Target: YHS domain-containing (seleno)protein from Hyphomicrobiales: MLPVSVDSEKIAIQGYDTVAYFTDGKAVKGSSAFESKWMGSRWQFANAEHRDMFTQNPDAYAPRFGGYCVMAMVNGEIFRANPLAWVIIDGKLYLNSAPGDAVAFQRRSAEYIQKAEETWKAVNQ
Starting nanobody, with both chains numbered sequentially from their first residue: QVQLVESGGGLVQAGGSLRLSCAASGSLSKILRQGWYRQAPGKQRELVAAIVITGDINYADSVKGRFTLSRDNAKNTVYLQMNSLKPEDTAVYYCNVSLREQYWGQGTQVTVSS

Backbone model:
Amino acid sequence: MLPVSVDSEKIAIQGYDTVAYFTDGKAVKGSSAFESKWMGSRWQFANAEHRDMFTQNPDAYAPRFGGYCVMAMVNGEIFRANPLAWVIIDGKLYLNSAPGDAVAFQRRSAEYIQKAEETWKAVNQ
Amino acid sequence: QVQLVESGGGLVQAGGSLRLSCAASGSLSKILRQGWYRQAPGKQRELVAAIVITGDINYADSVKGRFTLSRDNAKNTVYLQMNSLKPEDTAVYYCNVSLREQYWGQGTQVTVSS
């Protein structure tokens, strides 16, 4: 089962603060001083406020598709994303492997999301 | 554990045809992508053709119109029909299966003589 992209220490999304994408509009590295455990993974944040926000509603701030690269998911591959290659569409966070892929993703996002959902369902069933 | 059985490589004259086959078996979940990559000496491994779980088939531009990928879903087997072969198609062809991780065959040599 691969519900969340983690490293060998089970740190999600390479330790980036997923709340900061929504509040600050940028990729921000978290720290071990501010952690939340969710879905068997360690989620790190830049401050206690972001950690508490995530803890109260993780589904609002966790990236879609476990935080794996969404365009790789479209192509039938489970691939680690780059936390700097992010986009928010309709209040949901998506990650890609490179910033240029995030731009390409946005041009046909509804189509790509649907295809990625098919792959994601197969992985988790 | 996943087993990949490749067949169909060999030596052929330019303009000729070959058919590659790759059967996947073992502890298979739903296959996310299955197909072929190739690697020529001194070059990086590149996609040739693959079928994705969505039903899409992706071809490298260099083989479009000449190569055809097909799949027998009941046997988890893909076939690569390679027509109008050119010396530039000379490479080791690797079967690839993507589950949660990627699996690779041992490779089969395809040599196209002029």

Every structure, contact and effect on binding described here is computed, not measured, and any of them may turn out to be mistaken.

## Step 1: Gln102→Arg

Gln102 sits in the binder's CDR3, where it hydrogen-bonds to the target's Glu77. The substitution replaces this neutral side chain with a longer, positively charged one.

It is expected to help, and the arginine design becomes the parent. Arg102 now forms a salt bridge with the target's Glu77, while the neighboring binder residue Ser98 loses its hydrogen bond to the backbone of the target's Gly76. The likely reason for the gain is charge: a positive group facing an acidic one should outweigh the lost bond. As the only change made, Arg102 can take the credit.

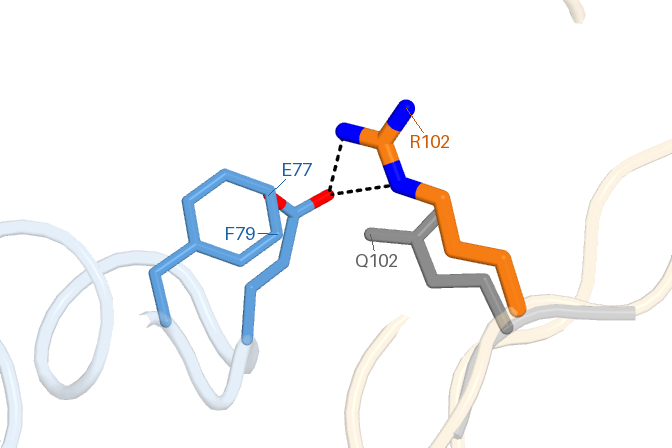
Gln102→Arg beside the target's Glu77 and Phe79, with the old side chain in gray, the new one in orange and the target's residues in blue. In every panel, a dashed line is a polar contact in that particular model; a bond that most other predictions lack is treated as absent in the text.

## Step 2: Val52→Ile, Thr54→His, Asn58→Lys and Ser98→Asn

Three of these substitutions fall in CDR2. Val52 rests against the target's Asn75, Thr54 lies against Lys115 and Glu118, and Asn58 only grazes Asn75. The fourth is in CDR3, where Ser98 makes slight contact with the target's Gly76 and Glu77.

Together they are predicted to stabilize the complex, and all four are carried into the new parent. His54 hydrogen-bonds to the backbone of the target's Val74 and still lies against Lys115. Asn98 hydrogen-bonds to the backbone of Gly76. Ile52 and Lys58 touch the target much as their predecessors did. The two new polar contacts probably contribute, but the step can't divide the gain among its four changes.

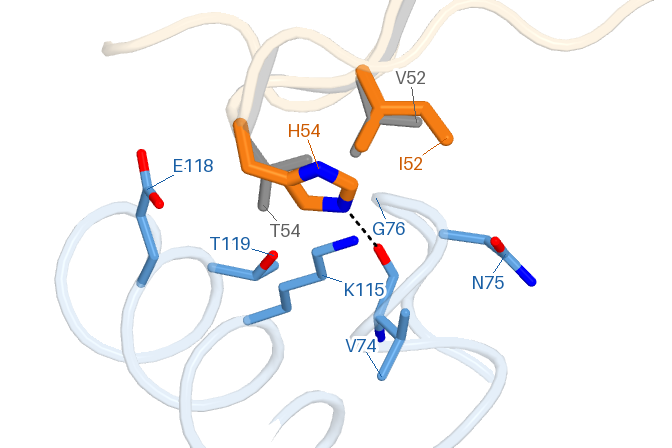
Thr54→His and Val52→Ile, shown with the target's Val74, Asn75, Gly76, Lys115, Glu118 and Thr119.

## Step 3: Leu32→Ile, Arg33→Tyr, Asn98→Lys and Arg102→Lys

In CDR1, Leu32 fills a greasy patch formed by the target's Gly76, Ile78, Thr119 and Val123. Next to it, Arg33 forms a salt bridge with Glu77 and hydrogen-bonds to the backbone of Asn75. In CDR3, Asn98 holds the backbone of Gly76, and Arg102 now makes only light contact with Glu77.

This set is expected to hurt badly, so the parent stays. Tyr33 keeps a hydrogen bond to the target's Glu77 but loses both the salt bridge and the bond to Asn75. Lys98 no longer bonds to Gly76. Lys102 does pair with Glu77, and Ile32 still sits among hydrophobic neighbors. A plausible cause is the loss of Arg33's charge along with Asn98's hydrogen bond, though the two aren't separated here.

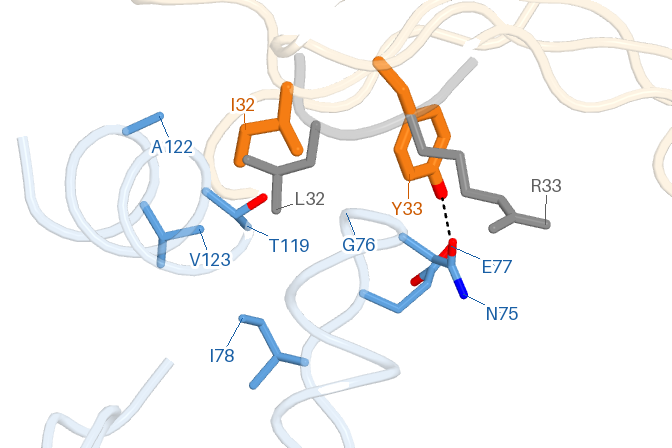
Leu32→Ile and Arg33→Tyr near the target's Asn75, Gly76, Glu77, Ile78, Thr119, Ala122 and Val123.

## Step 4: Lys30→Ser, His54→Thr and Asn98→Arg

Lys30, in CDR1, lies along the target's Ala122. His54 bonds to the backbone of Val74 and rests on Lys115, and Asn98 bonds to the backbone of Gly76.

The combination is predicted to destabilize the complex strongly, and the parent is kept. Ser30 still meets the target's Ala122, and Thr54 still meets Lys115 but without the bond to Val74. Arg98 gains a salt bridge with Glu77 and contact with Ile78, at the cost of the bond to Gly76. One new salt bridge evidently doesn't rescue the set, perhaps because two backbone hydrogen bonds disappear together.

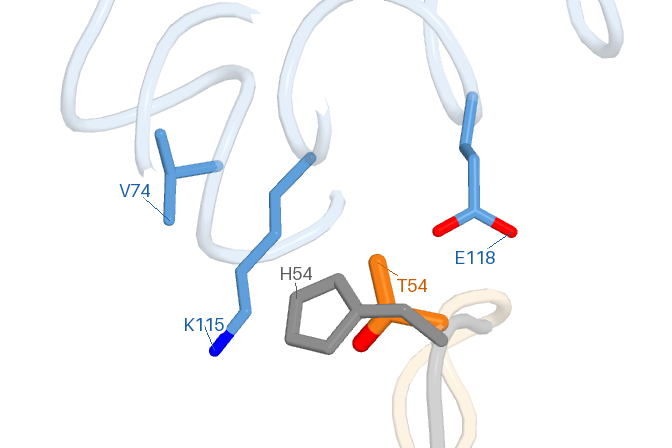
His54→Thr, with the target's Val74, Lys115 and Glu118.

## Step 5: Ile53→Arg, His54→Asn and Arg102→Met

Ile53, in CDR2, makes light contact with the target's Glu118, Thr119 and Ala122. His54 keeps its bond to Val74's backbone and its contact with Lys115, and Arg102 grazes Glu77.

A large loss is predicted, and the parent is unchanged. The model doesn't settle on a reliable placement for this variant, so its new contacts can't be read. One possible factor is that methionine at 102 gives up the positive charge facing the target's Glu77; the effects of the other two changes can't be told apart.

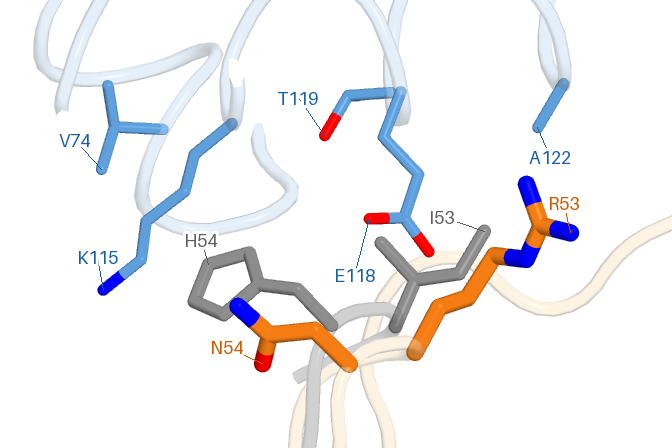
Ile53→Arg and His54→Asn, laid onto the parent's pose near the target's Val74, Lys115, Glu118, Thr119 and Ala122.

## Step 6: Lys30→Ser, His54→Thr, Lys58→Asn and Asn98→Arg

This is the set from Step 4 with one addition, Lys58→Asn in CDR2. Lys58 merely brushes the target's Asn75. The other three start from the contacts already described: Lys30 with Ala122, His54 with Val74 and Lys115, and Asn98 with Gly76.

The variant is expected to hurt severely, leaving the parent in place. This time the binder's position is too uncertain to list contacts. The result agrees with Step 4, and losing the hydrogen bonds of His54 and Asn98 remains a reasonable suspicion.

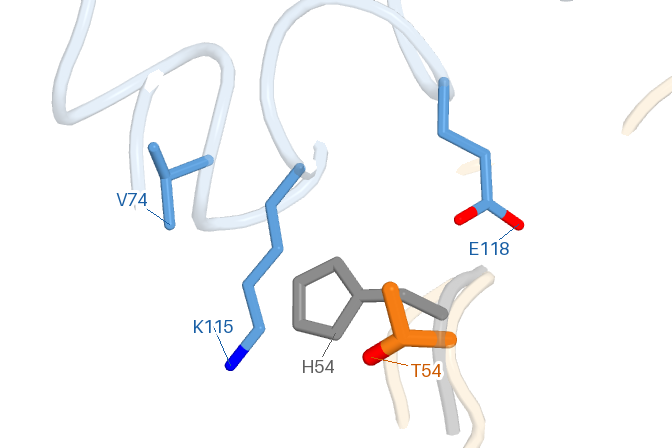
His54→Thr, laid onto the parent's pose beside the target's Val74, Lys115 and Glu118.

## Step 7: Lys30→Ser, Ile52→Val and His54→Thr

Asn98 is left alone here. Lys30 lies along the target's Ala122, Ile52 rests against Asn75, and His54 bonds to Val74's backbone while touching Lys115.

Again the complex is predicted to be much less stable, and the parent stands. No dependable interface emerges from the model. Threonine is shorter than histidine and may not reach Val74 in the same way, but the step doesn't isolate that change.

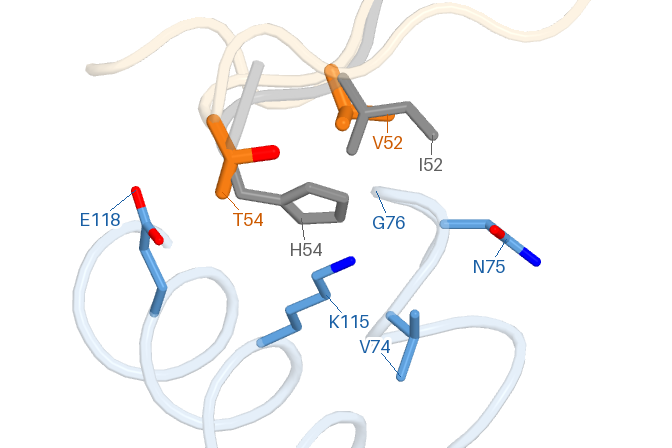
Ile52→Val and His54→Thr, laid onto the parent's pose with the target's Val74, Asn75, Gly76, Lys115 and Glu118.

## Step 8: Ile52→Leu, His54→Thr and Arg100→Phe

Arg100, in CDR3, hydrogen-bonds to the backbone of the target's Val123. Ile52 and His54 hold their usual places against Asn75 and against Val74 and Lys115.

These substitutions are expected to hurt a great deal, so the parent remains. Leu52 still touches the target's Asn75, and Thr54 moves to Glu118. Phe100 lies against Leu2 and Ile78 but has no side-chain group to bond with Val123's backbone. Elsewhere, the binder's Lys30 picks up hydrogen bonds to the backbones of Ala122 and Gln125, while Leu32 loses Thr119 and Arg33 loses its packing on Glu77. The missing polar contacts at 54 and 100 are the likeliest explanation.

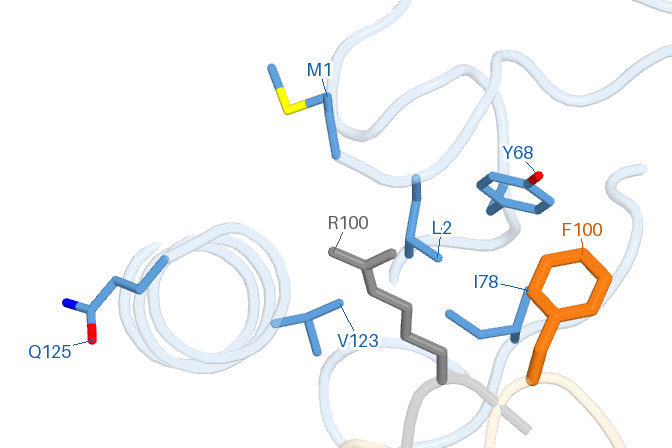
Arg100→Phe, with the target's Met1, Leu2, Tyr68, Ile78, Val123 and Gln125.

## Step 9: Lys30→Ser, Leu32→Ile and Leu99→Met

Lys30 lies along the target's Ala122, and Leu32 occupies the patch of Gly76, Ile78, Thr119 and Val123. Leu99, in CDR3, has no lasting contact with the target.

The trio is predicted to stabilize the complex and becomes the new parent. Ser30 keeps Ala122 and adds a hydrogen bond to the target's Gln125. Ile32 touches the same four residues as leucine did, and Met99 lightly meets Ile78 and Val123. Leucine and isoleucine are close in size and greasiness, which would explain why position 32 accepts the swap. Which change brings the gain is unclear.

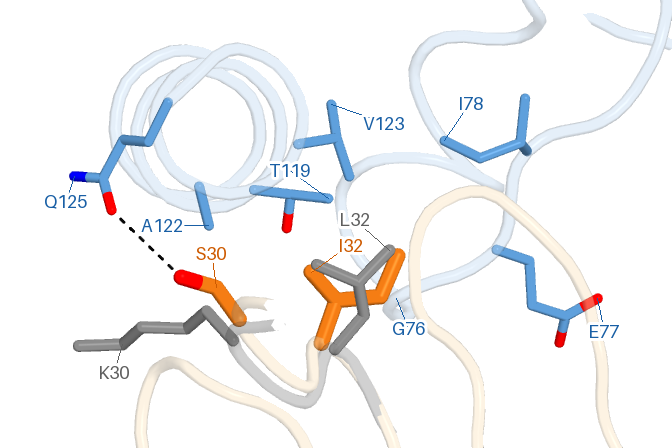
Leu32→Ile and Lys30→Ser near the target's Gly76, Glu77, Ile78, Thr119, Ala122, Val123 and Gln125.

## Step 10: Ser29→Gly, Ser30→Gly and Gln34→Met

All three positions belong to CDR1. Ser30 touches the target's Ala122 and bonds to Gln125. Ser29 and Gln34 have no steady contact with the target.

The changes are expected to help, and all three join the parent. Gly30 gives up the bond to the target's Gln125 and just skims Ala122 and Val123. Meanwhile, the binder's Ile32 gains contact with Ala122, and Ile53 gains both Thr119 and Ala122. A smaller residue at 30 may let these hydrophobic side chains sit closer, but the contributions of Gly29 and Met34 can't be separated from it.

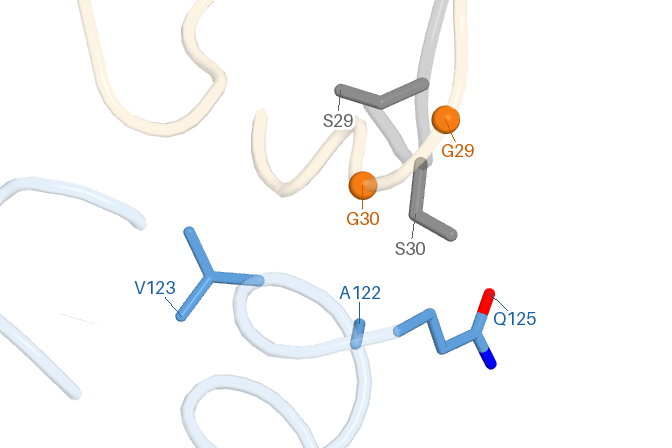
Ser30→Gly and Ser29→Gly, with the target's Ala122, Val123 and Gln125.

## Step 11: Ile52→Lys, Ile53→Ser and Arg100→Ile

Ile52 rests on the target's Asn75, and Ile53 on Thr119 and Ala122. Arg100 lies against Met1 and Leu2 and bonds to the backbone of Val123.

The set is predicted to destabilize the complex sharply, and the parent carries on. The modelled placement is too unsure to give new contacts. Serine is small and polar where Ile53 was greasy, and isoleucine can't replace Arg100's hydrogen bond; either could matter.

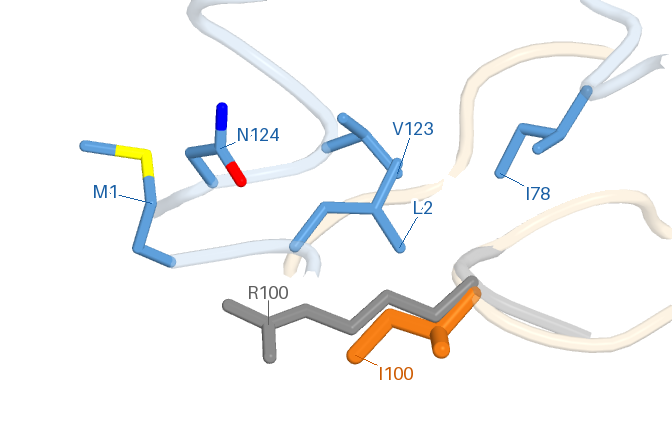
Arg100→Ile, laid onto the parent's pose near the target's Met1, Leu2, Ile78, Val123 and Asn124.

## Step 12: Asp56→Tyr, Met99→Asn and Arg100→Leu

Asp56, in CDR2, forms a salt bridge with the target's Lys115. Met99 skims Ile78 and Val123, and Arg100 keeps Met1, Leu2 and the backbone of Val123.

Here too the variant is expected to hurt badly, and the parent is retained. The new contacts can't be trusted. Tyrosine carries no negative charge to pair with the target's Lys115, and leucine can't make Arg100's hydrogen bond, so the loss may come from either or both.

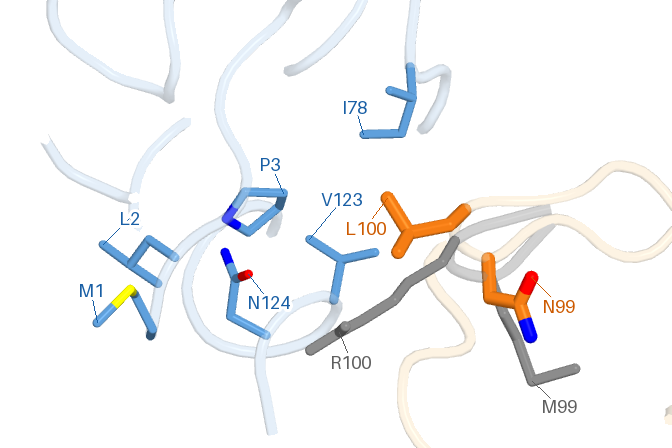
Arg100→Leu and Met99→Asn, with the target's Met1, Leu2, Pro3, Ile78, Val123 and Asn124.

## Step 13: His54→Phe, Lys58→Tyr and Asn98→Gln

His54 bonds to Val74's backbone and lies against the target's Lys115 and Glu118. Lys58 brushes Asn75, and Asn98 bonds to the backbone of Gly76.

A strong destabilizing effect is predicted, with no change of parent. The variant's interface stays unresolved. Phenylalanine keeps an aromatic ring at 54 but can't hydrogen-bond through it as histidine does, which may be part of the problem. Glutamine keeps asparagine's amide on a longer arm, and its own effect is hidden in the group.

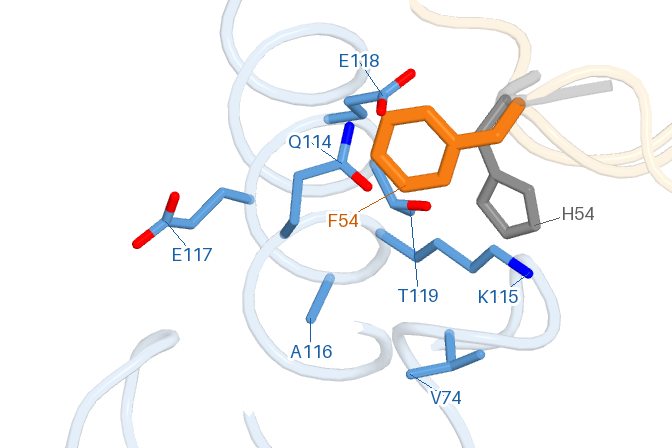
His54→Phe, laid onto the parent's pose among the target's Val74, Gln114, Lys115, Ala116, Glu117, Glu118 and Thr119.

## Step 14: Gly30→Leu, Ile32→Ser, Ile53→His and Asn98→Ser

Gly30 skims the target's Ala122 and Val123. Ile32 is buried among Gly76, Ile78, Thr119, Ala122 and Val123, and Ile53 covers Thr119 and Ala122. Asn98 holds Gly76's backbone.

The four together are expected to hurt severely, so the parent holds. The model offers no trustworthy contacts. Replacing Ile32 with small, polar serine probably leaves the target's hydrophobic patch poorly covered, though three other changes share the result.

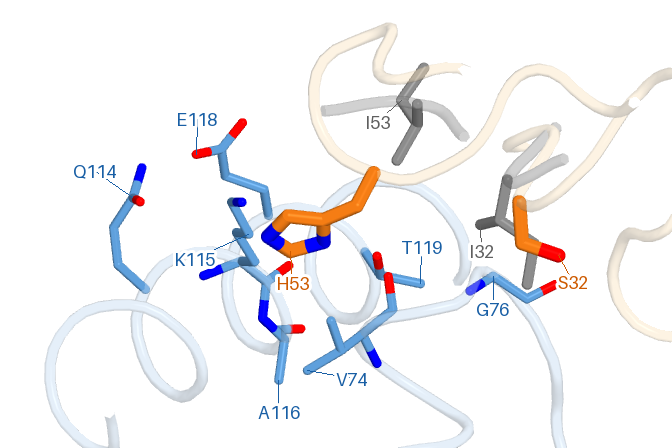
Ile32→Ser and Ile53→His, laid onto the parent's pose near the target's Val74, Gly76, Gln114, Lys115, Ala116, Glu118 and Thr119.

## Step 15: Ile52→Val

This single substitution returns position 52 to its starting residue. Ile52 rests against the target's Asn75.

It is predicted to be neutral: the complex is neither clearly stabilized nor destabilized, and the parent keeps isoleucine. Val52 touches the same asparagine. The two side chains differ by one carbon and are both greasy, which fits the absence of an effect. It also makes valine an unlikely sole cause of the loss in Step 7.

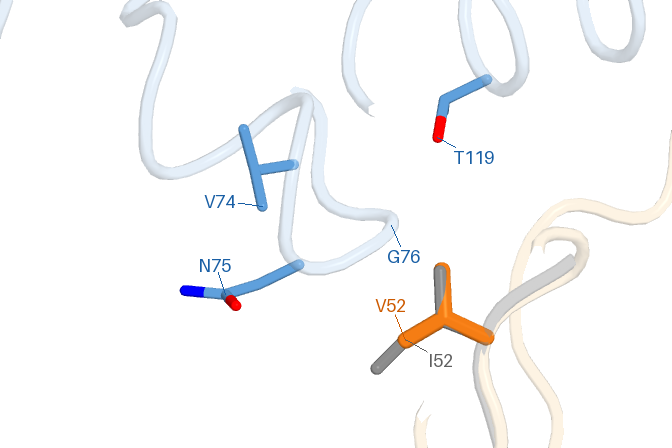
Ile52→Val, with the target's Val74, Asn75, Gly76 and Thr119.

## Step 16: Ile53→Met, His54→Asn, Asp56→Arg and Lys58→Asn

All four lie in CDR2. Ile53 covers the target's Thr119 and Ala122. His54 bonds to Val74's backbone and touches Lys115 and Glu118, Asp56 pairs with Lys115, and Lys58 grazes Asn75.

The set is expected to hurt greatly, and the parent is kept. Arg56 gains hydrogen bonds to Val74's backbone and to Asn75, but its positive charge now sits near the target's Lys115. Asn54 has only faint contact with Lys115 and Glu118, Met53 shifts toward Glu118, and Asn58 changes little. Swapping an attraction for a repulsion at Lys115 is the most likely harm.

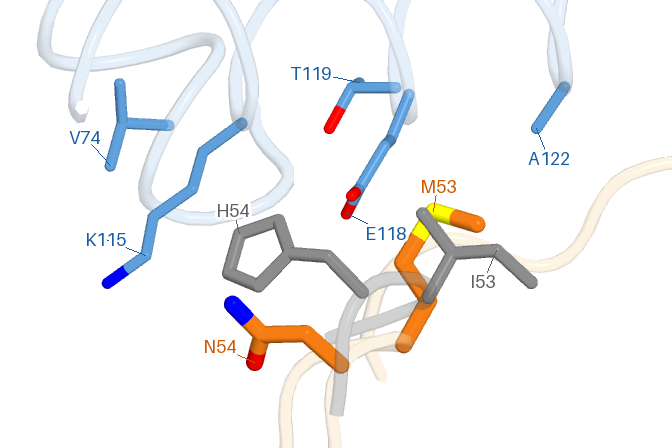
Ile53→Met and His54→Asn, shown with the target's Val74, Lys115, Glu118, Thr119 and Ala122.

## Step 17: Gly30→Ala, Ile53→His and Asn98→Thr

Gly30 skims the target's Ala122 and Val123, Ile53 covers Thr119 and Ala122, and Asn98 bonds to Gly76's backbone.

This variant is predicted to destabilize the complex strongly, and the parent remains. Ala30 rests on the target's Ala122. His53 gains a hydrogen bond to Thr119 and meets Glu118, but loses Ala122. Thr98 only grazes Gly76, without the hydrogen bond. That lost bond may well matter, though the contacts don't single out one culprit.

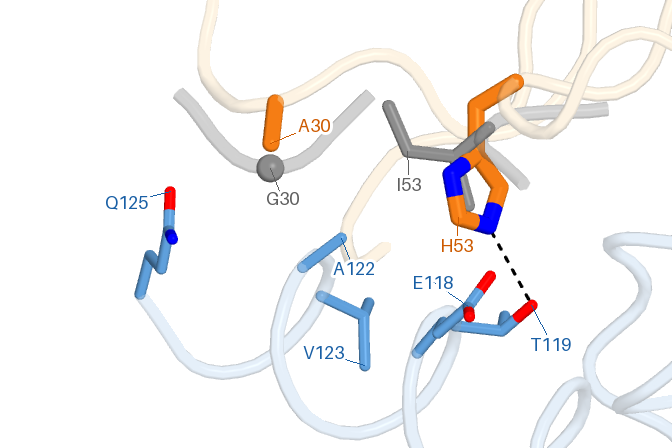
Ile53→His and Gly30→Ala, with the target's Glu118, Thr119, Ala122, Val123 and Gln125.

## The resulting design

The best design is the parent set in Step 10, which is predicted to bind far better than the start. It combines the substitutions of Steps 1, 2, 9 and 10.

Final nanobody: QVQLVESGGGLVQAGGSLRLSCAASGSLGGIIRMGWYRQAPGKQRELVAAIIIHGDIKYADSVKGRFTLSRDNAKNTVYLQMNSLKPEDTAVYYCNVNMRERYWGQGTQVTVSS

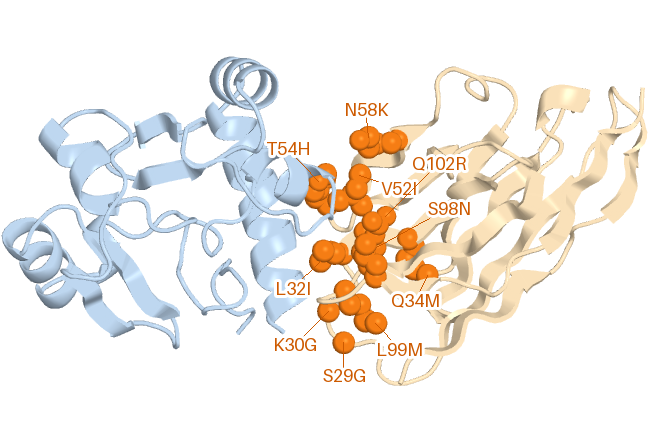
The whole final complex, with the target in pale blue, the binder in pale orange and the side chains that differ from the start as orange spheres.

## What this target wants from a binder

The predictions favor matching charge at two points. The target's Glu77 calls for positive side chains: Arg33 pairs with it, and Arg102 is the one gain traced to a single substitution. The target's Lys115 calls for a negative one, Asp56; tyrosine and arginine there both appear in strongly losing sets.

They also favor side chains that hydrogen-bond to the target's exposed backbone: His54 to Val74, Asn98 to Gly76, and Arg100 to Val123. Every later replacement at these positions falls in a losing set, but always with other changes, so the evidence is consistent rather than conclusive.

Between these polar points, the surface around Ile78, Thr119, Ala122 and Val123 suits compact, greasy residues. Position 32 accepts leucine or isoleucine, and position 53 is best left as isoleucine on present evidence. At 52, valine and isoleucine are interchangeable. Position 30 does well with serine or glycine in the winning sets.

Avoid placing positive charge near Lys115, putting polar residues in the greasy patch, or trading a backbone hydrogen bond for a new contact elsewhere. The next useful test would be single substitutions at 54, 98 and 100, where the predictions are suggestive but still entangled.